Interviewer: The target is the DUF4489 domain-containing protein from Alkalibaculum sporogenes.

Target sequence: MKGGKNLISVPKTNNYSNKSYKFALKCGENSRVIIPAGPVGTTVTAAALTINLSNYVNPCIKLDYITQIIGLGFAGTLNFQIFRTCNNQGPIPISPEFTYEVTVPQLITSDFSFFTCDCDLCLNDCCTYIVVITIGGGGFVGNVGAFSSKLIATIVDSPKPQCQ

Starting minibinder sequence: GEVEKLEKIKKKLRKFAEIYVKDDNITEKEFREFARSLGVKSEEDLRLLHDPFEYLKFSGEVTDSDIEVIAKYLLKN

Structure prediction before any mutation:
Amino acid sequence: MKGGKNLISVPKTNNYSNKSYKFALKCGENSRVIIPAGPVGTTVTAAALTINLSNYVNPCIKLDYITQIIGLGFAGTLNFQIFRTCNNQGPIPISPEFTYEVTVPQLITSDFSFFTCDCDLCLNDCCTYIVVITIGGGGFVGNVGAFSSKLIATIVDSPKPQCQ
Amino acid sequence: GEVEKLEKIKKKLRKFAEIYVKDDNITEKEFREFARSLGVKSEEDLRLLHDPFEYLKFSGEVTDSDIEVIAKYLLKN
């Protein structure tokens, strides 16, 4: 009478916590921009990356930005900052300013990078992260651009909800 | 002298830059041949020459001041 194998009798258990972390990597496309000559405070967007936060329970997001700065006779101050814009909120700064400064007009070909974390999010919207470059004080001469810009998000999604 | 060398380099750079900005068909091999004609031998110096040309191509404009900046860099090499 006993001839079959019962593959479906494997016991199910749910006595373990669901404390596993989920990871996602979102890569922005390469972008490039020439920073227009203008007064102090002139801005330009260097990179953007959109994330649908409704896909996550409790995300903490590490944002990495890298670019190649190319300057022709450039001297000046460039302040980089990451902002978050969501449907009804923003833009909100989510990083400090990162400064690139050249005091003597020269030929520039430099890699420039930084990162920040955007955690403790109580959002379920599509949000766009943007890197904004602002012309700082102290003069601006020559030509400069941010080439091959890339913004990358590493998302760590923990199982415990944070929002009430 | 040194002024004559600089002006010779500027003429070569301007001629090639005007072609490079307008012609999407310039290959990496053609750019390397141009760089060699200027005496550029290392990969680092090739990048330092290529990046300004990528800037010029994206901007669409070749100015005398841009050419002078590049030429002075090459002369200091």
């Amino acid at each position: 009478m006993k001839g079959g194998k019962n593959l479906i009798s494997v016991p199910k258990t749910n006595n373990y916590s669901n404390k596993s972390y989920k990871f996602a990597l979102k890569c922005g496309e390469n972008s490039r921009v020439i920073i227009p000559a203008g007064p102090v405070g002139t801005t330009v967007t260097a990179a953007a990356l959109t994330i649908n936060l409704s896909n996550y329970v409790n995300p903490c997001i590490k944002l990495d930005y890298i670019t190649q700065i190319i300057g022709l006779g450039f001297a000046g101050t460039l302040n980089f900052q990451i902002f978050r814009t969501c449907n009804n909120q923003g833009p909100i700064p989510i990083s400090p300013e990162f400064t690139y400064e050249v005091t003597v007009p020269q030929l520039i070909t430099s890699d420039f990078s930084f990162f920040t974390c955007d955690c403790d999010l109580c959002l379920n919207d599509c949000c766009t992260y943007i890197v904004v470059i602002t012309i700082g004080g102290g003069g601006f001469v020559g030509n400069v651009g941010a080439f091959s810009s890339k913004l990358i998000a590493t998302i760590v999604d923990s199982p415990k909800p944070q929002c009430q | 002298g040194e002024v004559e060398k600089l002006e010779k380099i500027k003429k070569k750079l301007r001629k090639f830059a005007e072609i490079y900005v307008k012609d999407d068909n310039i290959t990496e091999k053609e750019f390397r041949e141009f760089a060699r004609s200027l005496g550029v031998k290392s990969e680092e110096d090739l990048r330092l020459l290529h990046d300004p040309f990528e800037y010029l191509k994206f901007s669409g404009e070749v100015t005398d001041s841009d050419i002078e900046v590049i030429a002075k860099y090459l002369l200091k090499n």

Designer: Every structure and binding outcome here is predicted, and none is measured.

Interviewer: The first round is F58D. What does the binder's Phe58 touch, and what happens when it changes?

Designer: It sits on helix 3, against the target's Arg32, Val33, Ile34 and Phe147. Computed binding goes down sharply, so the starting design remains the running best. No reliable pose emerges, probably because a short, charged aspartate cannot cover this largely nonpolar patch.

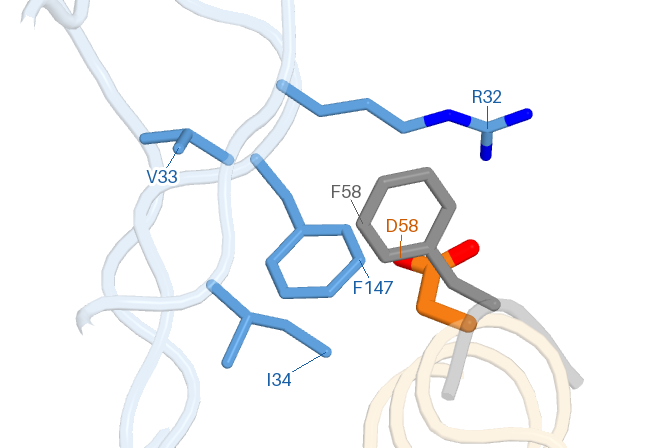
F58D laid onto the earlier design's pose, with the old side chain gray, the new one orange, and target Arg32, Val33, Ile34 and Phe147 blue. Here and below, any dashes link polar atoms that lie close in one sampled model; the text counts only contacts that most of the models share.

Interviewer: What about P52A with Y55F, both on helix 3?

Designer: Binder Pro52 rests on target Leu72 and Leu107, while binder Tyr55 lies among target Ile34, Ile70, Leu72, Asn143, Val144 and Phe147. The pair is predicted to improve binding and becomes the running best. Phe55 keeps the same neighbours, and Ala52 only grazes the leucines. Binder Leu48 gains contact with target Leu107, while binder Arg47 loses its salt bridge to target Asp111. The helix may settle better on the nonpolar surface, but neither substitution can take the credit from this round alone.

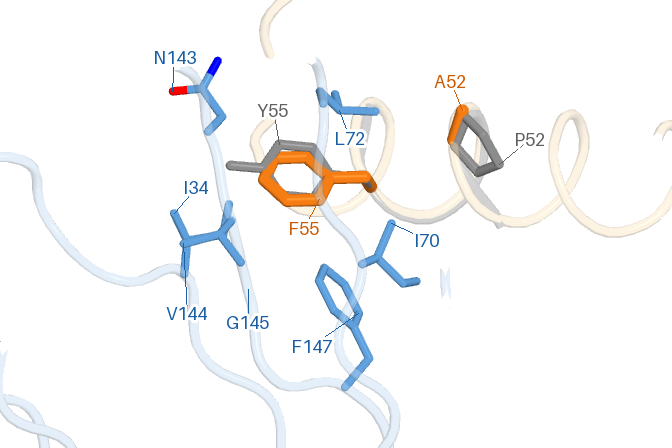
Y55F and P52A, with target residues including Ile34, Ile70, Leu72 and Phe147.

Interviewer: What does F55Y do on its own?

Designer: It returns a hydroxyl to the binder ring lying between target Ile34, Ile70 and Phe147. Computed binding is about the same, and Phe55 stays. The tyrosine keeps the packing and hydrogen bonds to the backbone of target Val144, which may just repay the cost of taking the hydroxyl out of water. This suggests that P52A mattered more in the previous gain.

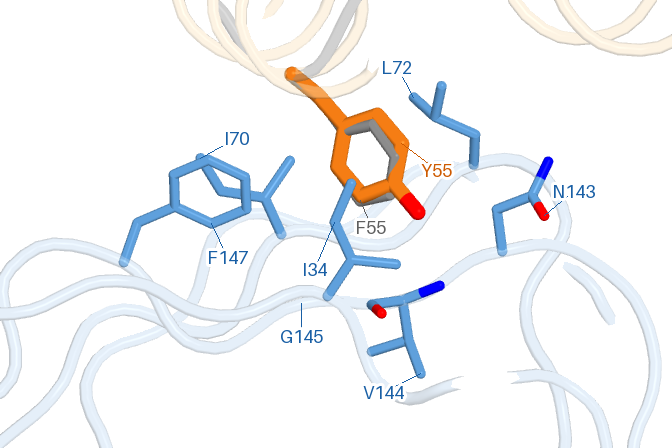
F55Y among target residues including Ile70, Asn143, Val144 and Phe147.

Interviewer: How does F58W fare?

Designer: It enlarges the binder ring that covers target Arg32, Val33, Ile34 and Phe147. The modelled interaction gets weaker, so Phe58 is kept. Tryptophan loses Val33 while still reaching the others, so the bigger ring probably fits the patch less closely.

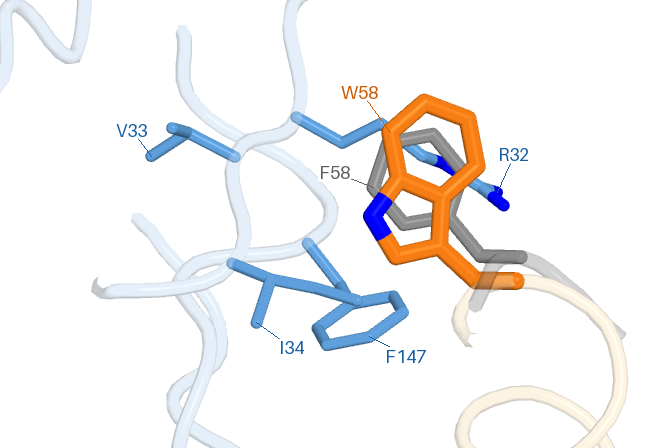
F58W beside target Arg32, Val33, Ile34 and Phe147.

Interviewer: And F55A together with D66T?

Designer: Binder Phe55 fills the site around target Ile70 and Phe147. Binder Asp66, on helix 4, touches target Leu72 and hydrogen bonds to target Asn143. The calculation strongly disfavors the pair, and it is dropped. The binder cannot be placed with confidence. Removing the ring probably empties a hydrophobic site, although losing the aspartate may contribute too.

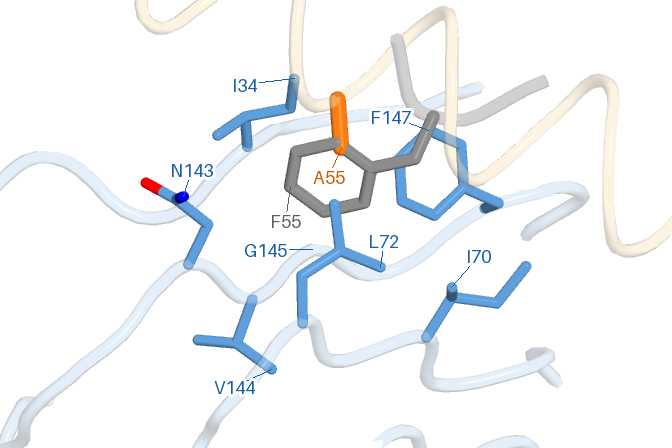
F55A, with target residues including Ile34, Ile70, Leu72 and Phe147.

Interviewer: What happens with Y73M?

Designer: Tyr73, on the binder's helix 4, leans on target Leu107. The substitution is expected to reduce affinity and is not kept. Methionine still meets that leucine, and binder Ala52 now does too, so the contacts alone don't explain the loss. A flexible chain may simply cost more to hold still than a ring.

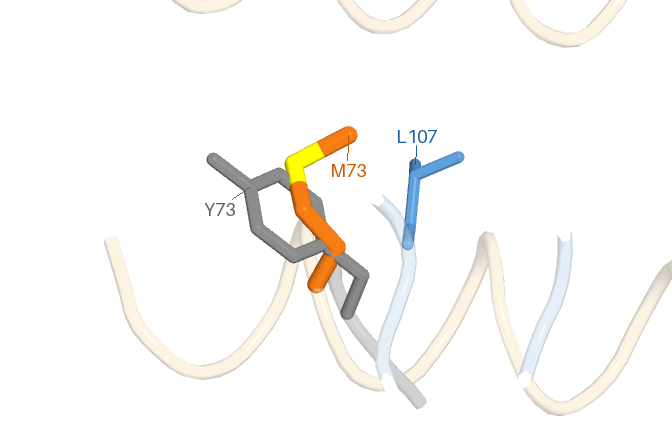
Y73M next to target Leu107.

Interviewer: And Y73F, at the same position?

Designer: This removes only the hydroxyl from the ring on target Leu107. Predicted binding is essentially unchanged, so the running best keeps Tyr73. Phenylalanine holds the leucine contact, joined by binder Ala52. Meanwhile, binder Asp51 loses its hydrogen bond to target Gln68, and binder Asp66 loses contact with target Leu72. The hydroxyl seems dispensable.

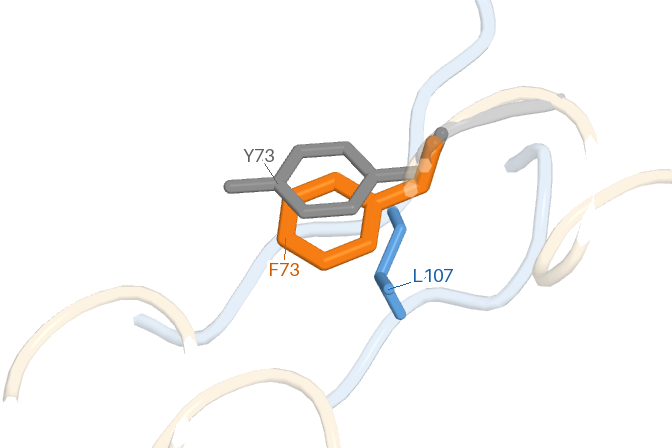
Y73F next to target Leu107.

Interviewer: The next round combines A52G and F58L. What comes of it?

Designer: Binder Ala52 only brushes target Leu72 and Leu107, while binder Phe58 covers the patch around target Ile34 and Phe147. Computed binding drops steeply, and neither is carried forward. There is no trustworthy pose to inspect. Glycine may loosen the helix, and leucine lacks the ring's broad face, but the two effects cannot be separated.

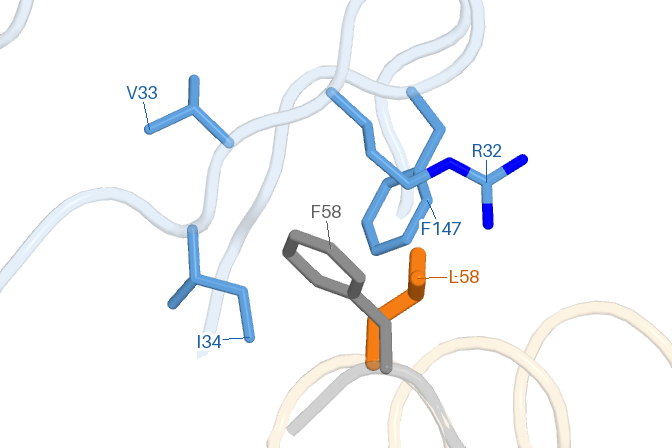
F58L laid onto the earlier design's pose, with target Arg32, Val33, Ile34 and Phe147.

Interviewer: What about D51E?

Designer: Asp51, on the binder's helix 3, hydrogen bonds to target Gln68 and Thr109 and lies against target Ile70 and Thr109. The substitution is predicted to impair binding, so aspartate stays. Glutamate keeps the packing but loses those hydrogen bonds, although binder Arg47 gains one to target Thr109. The extra carbon probably carries the carboxylate past its partners.

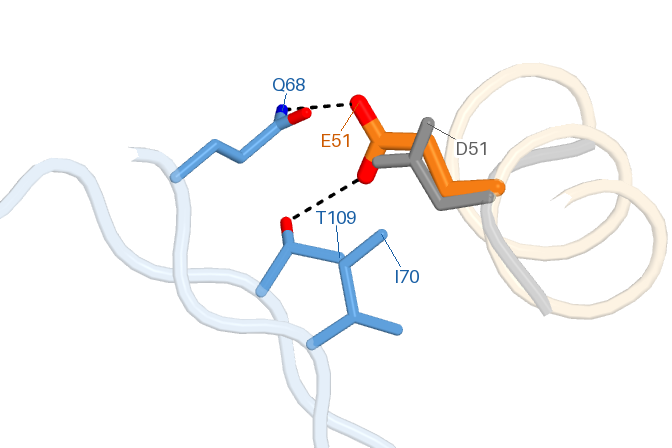
D51E with target Gln68, Ile70 and Thr109.

Interviewer: How do L48K and F55Y behave together?

Designer: Binder Leu48, on helix 3, lies along target Leu107, Ile108 and Thr109, and binder Phe55 occupies its site by target Val144. The modelled interaction holds about level, leaving the running best as it is. Lysine retains only the threonine contact, while tyrosine again bonds to the valine's backbone. Since F55Y alone was neutral, position 48 appears fairly tolerant, perhaps because lysine's charged tip can remain in water.

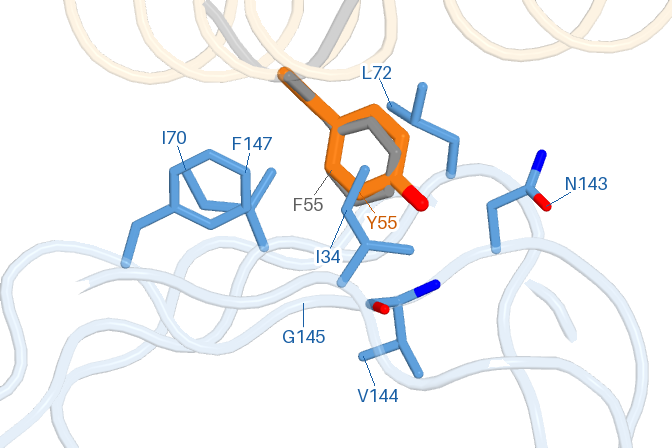
F55Y, with target residues including Ile34, Leu72, Val144 and Phe147.

Interviewer: What does the prediction say about F55W?

Designer: Binder Phe55 is surrounded by target Ile34, Ile70, Leu72, Asn143, Val144 and Phe147. Tryptophan is expected to reduce affinity greatly and is discarded. No dependable bound arrangement appears. The site takes phenylalanine or tyrosine, so a fused double ring is probably too bulky.

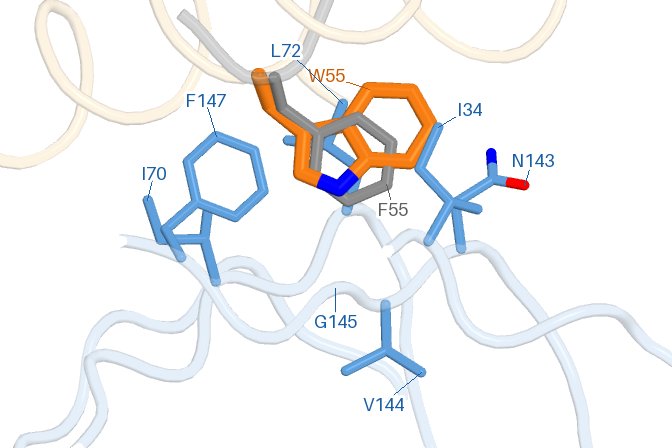
F55W among target residues including Ile34, Ile70, Leu72 and Phe147.

Interviewer: And F58M with S59Y?

Designer: Binder Phe58 spans target Arg32, Val33, Ile34 and Phe147, and its helix 3 neighbour Ser59 hardly reaches target Ile34. The modelled interaction gets much weaker, so both are left behind. Methionine keeps the ring's partners, tyrosine presses on the isoleucine, and binder Leu56 gains contact with target Leu72. Those contacts don't account for the drop. Either a missing flat ring or crowding at position 59 could be responsible.

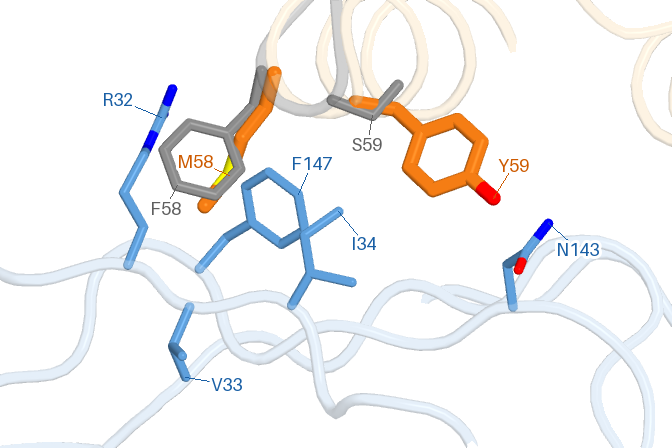
F58M and S59Y with target Arg32, Val33, Ile34, Asn143 and Phe147.

Interviewer: What follows from S59A with Y73H?

Designer: Binder Ser59 sits at the edge of target Ile34, and binder Tyr73 rests on target Leu107. Computed binding goes up, making this the running best. Alanine still only skims the isoleucine and histidine keeps the leucine contact, so the contacts offer no clear reason. Alanine may steady the helix, or a smaller, more polar ring may suit position 73.

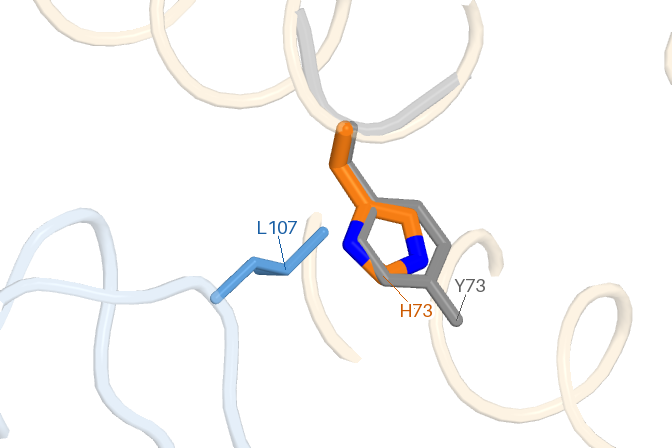
Y73H next to target Leu107.

Interviewer: From that design, what do F55Y and H73Y do?

Designer: They change the binder's Phe55, beside target Val144, and its His73, on target Leu107. The calculation disfavors the pair, so both existing residues stay. Tyr55 makes its backbone hydrogen bond and Tyr73 meets the leucine, but binder Leu48 loses target Ile108. Because F55Y was neutral earlier, giving up histidine is the likelier cause, though this round doesn't isolate it.

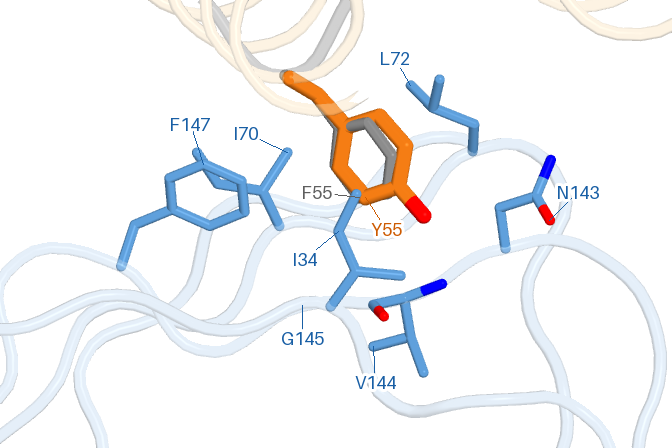
F55Y, with target residues including Ile70, Asn143, Val144 and Gly145.

Interviewer: How about V69A?

Designer: In the running best, Val69 on helix 4 contacts target Leu72 and Gly73. The substitution is expected to enhance affinity and is carried forward. Alanine makes only glancing contact with those residues, so the gain comes with less packing here. A smaller side chain may let the helix sit more comfortably, and alanine also favors a helix more than branched valine does.

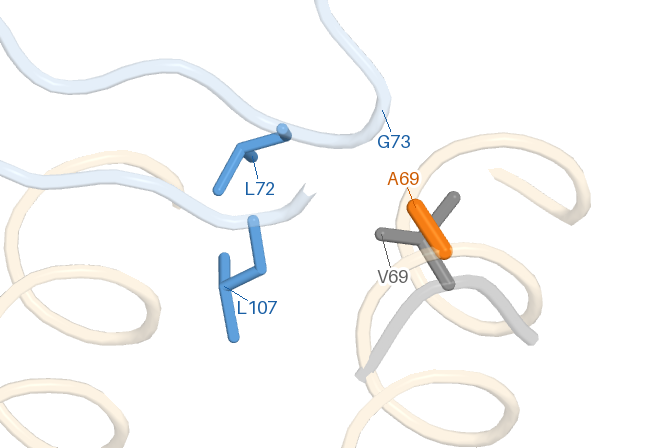
V69A with target Leu72, Gly73 and Leu107.

Interviewer: And F55Y combined with A69Y?

Designer: Binder Phe55 lies in its site by target Ile70 and Val144, and binder Ala69 just skims target Leu72 and Gly73. The pair is predicted to impair binding severely and is not adopted. Tyr55 keeps its packing and bonds to the backbone of target Val144, while binder Tyr69 sits against target Gly73. Bulk at position 69 is the likelier problem, consistent with alanine outperforming valine there.

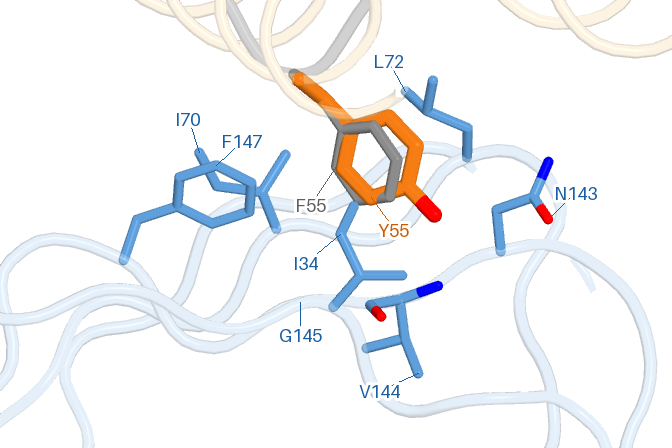
F55Y among target residues including Ile34, Ile70, Leu72 and Val144.

Interviewer: Which design comes out best overall?

Designer: The one carrying P52A, Y55F, S59A, V69A and Y73H. Its computed binding is far better than the starting design's, and its interface is predicted with confidence.

Final sequence: GEVEKLEKIKKKLRKFAEIYVKDDNITEKEFREFARSLGVKSEEDLRLLHDAFEFLKFAGEVTDSDIEAIAKHLLKN

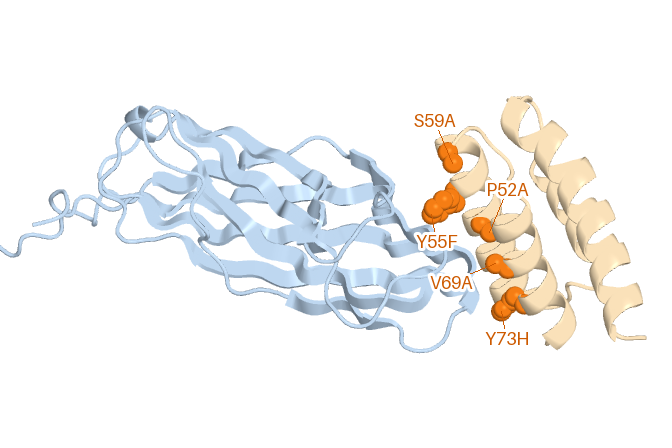
The whole final complex, with the target pale blue, the binder pale orange and the side chains that differ from the start as orange spheres.

Interviewer: So what does this target want from a binder?

Designer: The predictions favor aromatic rings from helix 3 lying on the target's largely nonpolar strands. Binder position 55 wants phenylalanine, or tyrosine with no evident advantage, in the site around target Ile70 and Phe147. Binder position 58 does best with phenylalanine, over target Arg32 to Ile34.

Around them, the favored design uses Asp51 to hydrogen bond to target Thr109 and Asp66 to reach target Asn143, though position 66 is never changed alone. The binder's Leu48 and His73 cover target Leu107, with position 48 appearing tolerant and position 73 preferring a ring to methionine. Alanine is favored at binder position 69, and it also features in the improved pairs at 52 and 59.

The calculations argue against tryptophan at binder positions 55 or 58, aspartate at 58 and a longer acid at 51. Less directly, they warn against other replacements that remove either central ring, and against bulk at 59 or 69. On this surface, fit appears to matter more than added contact.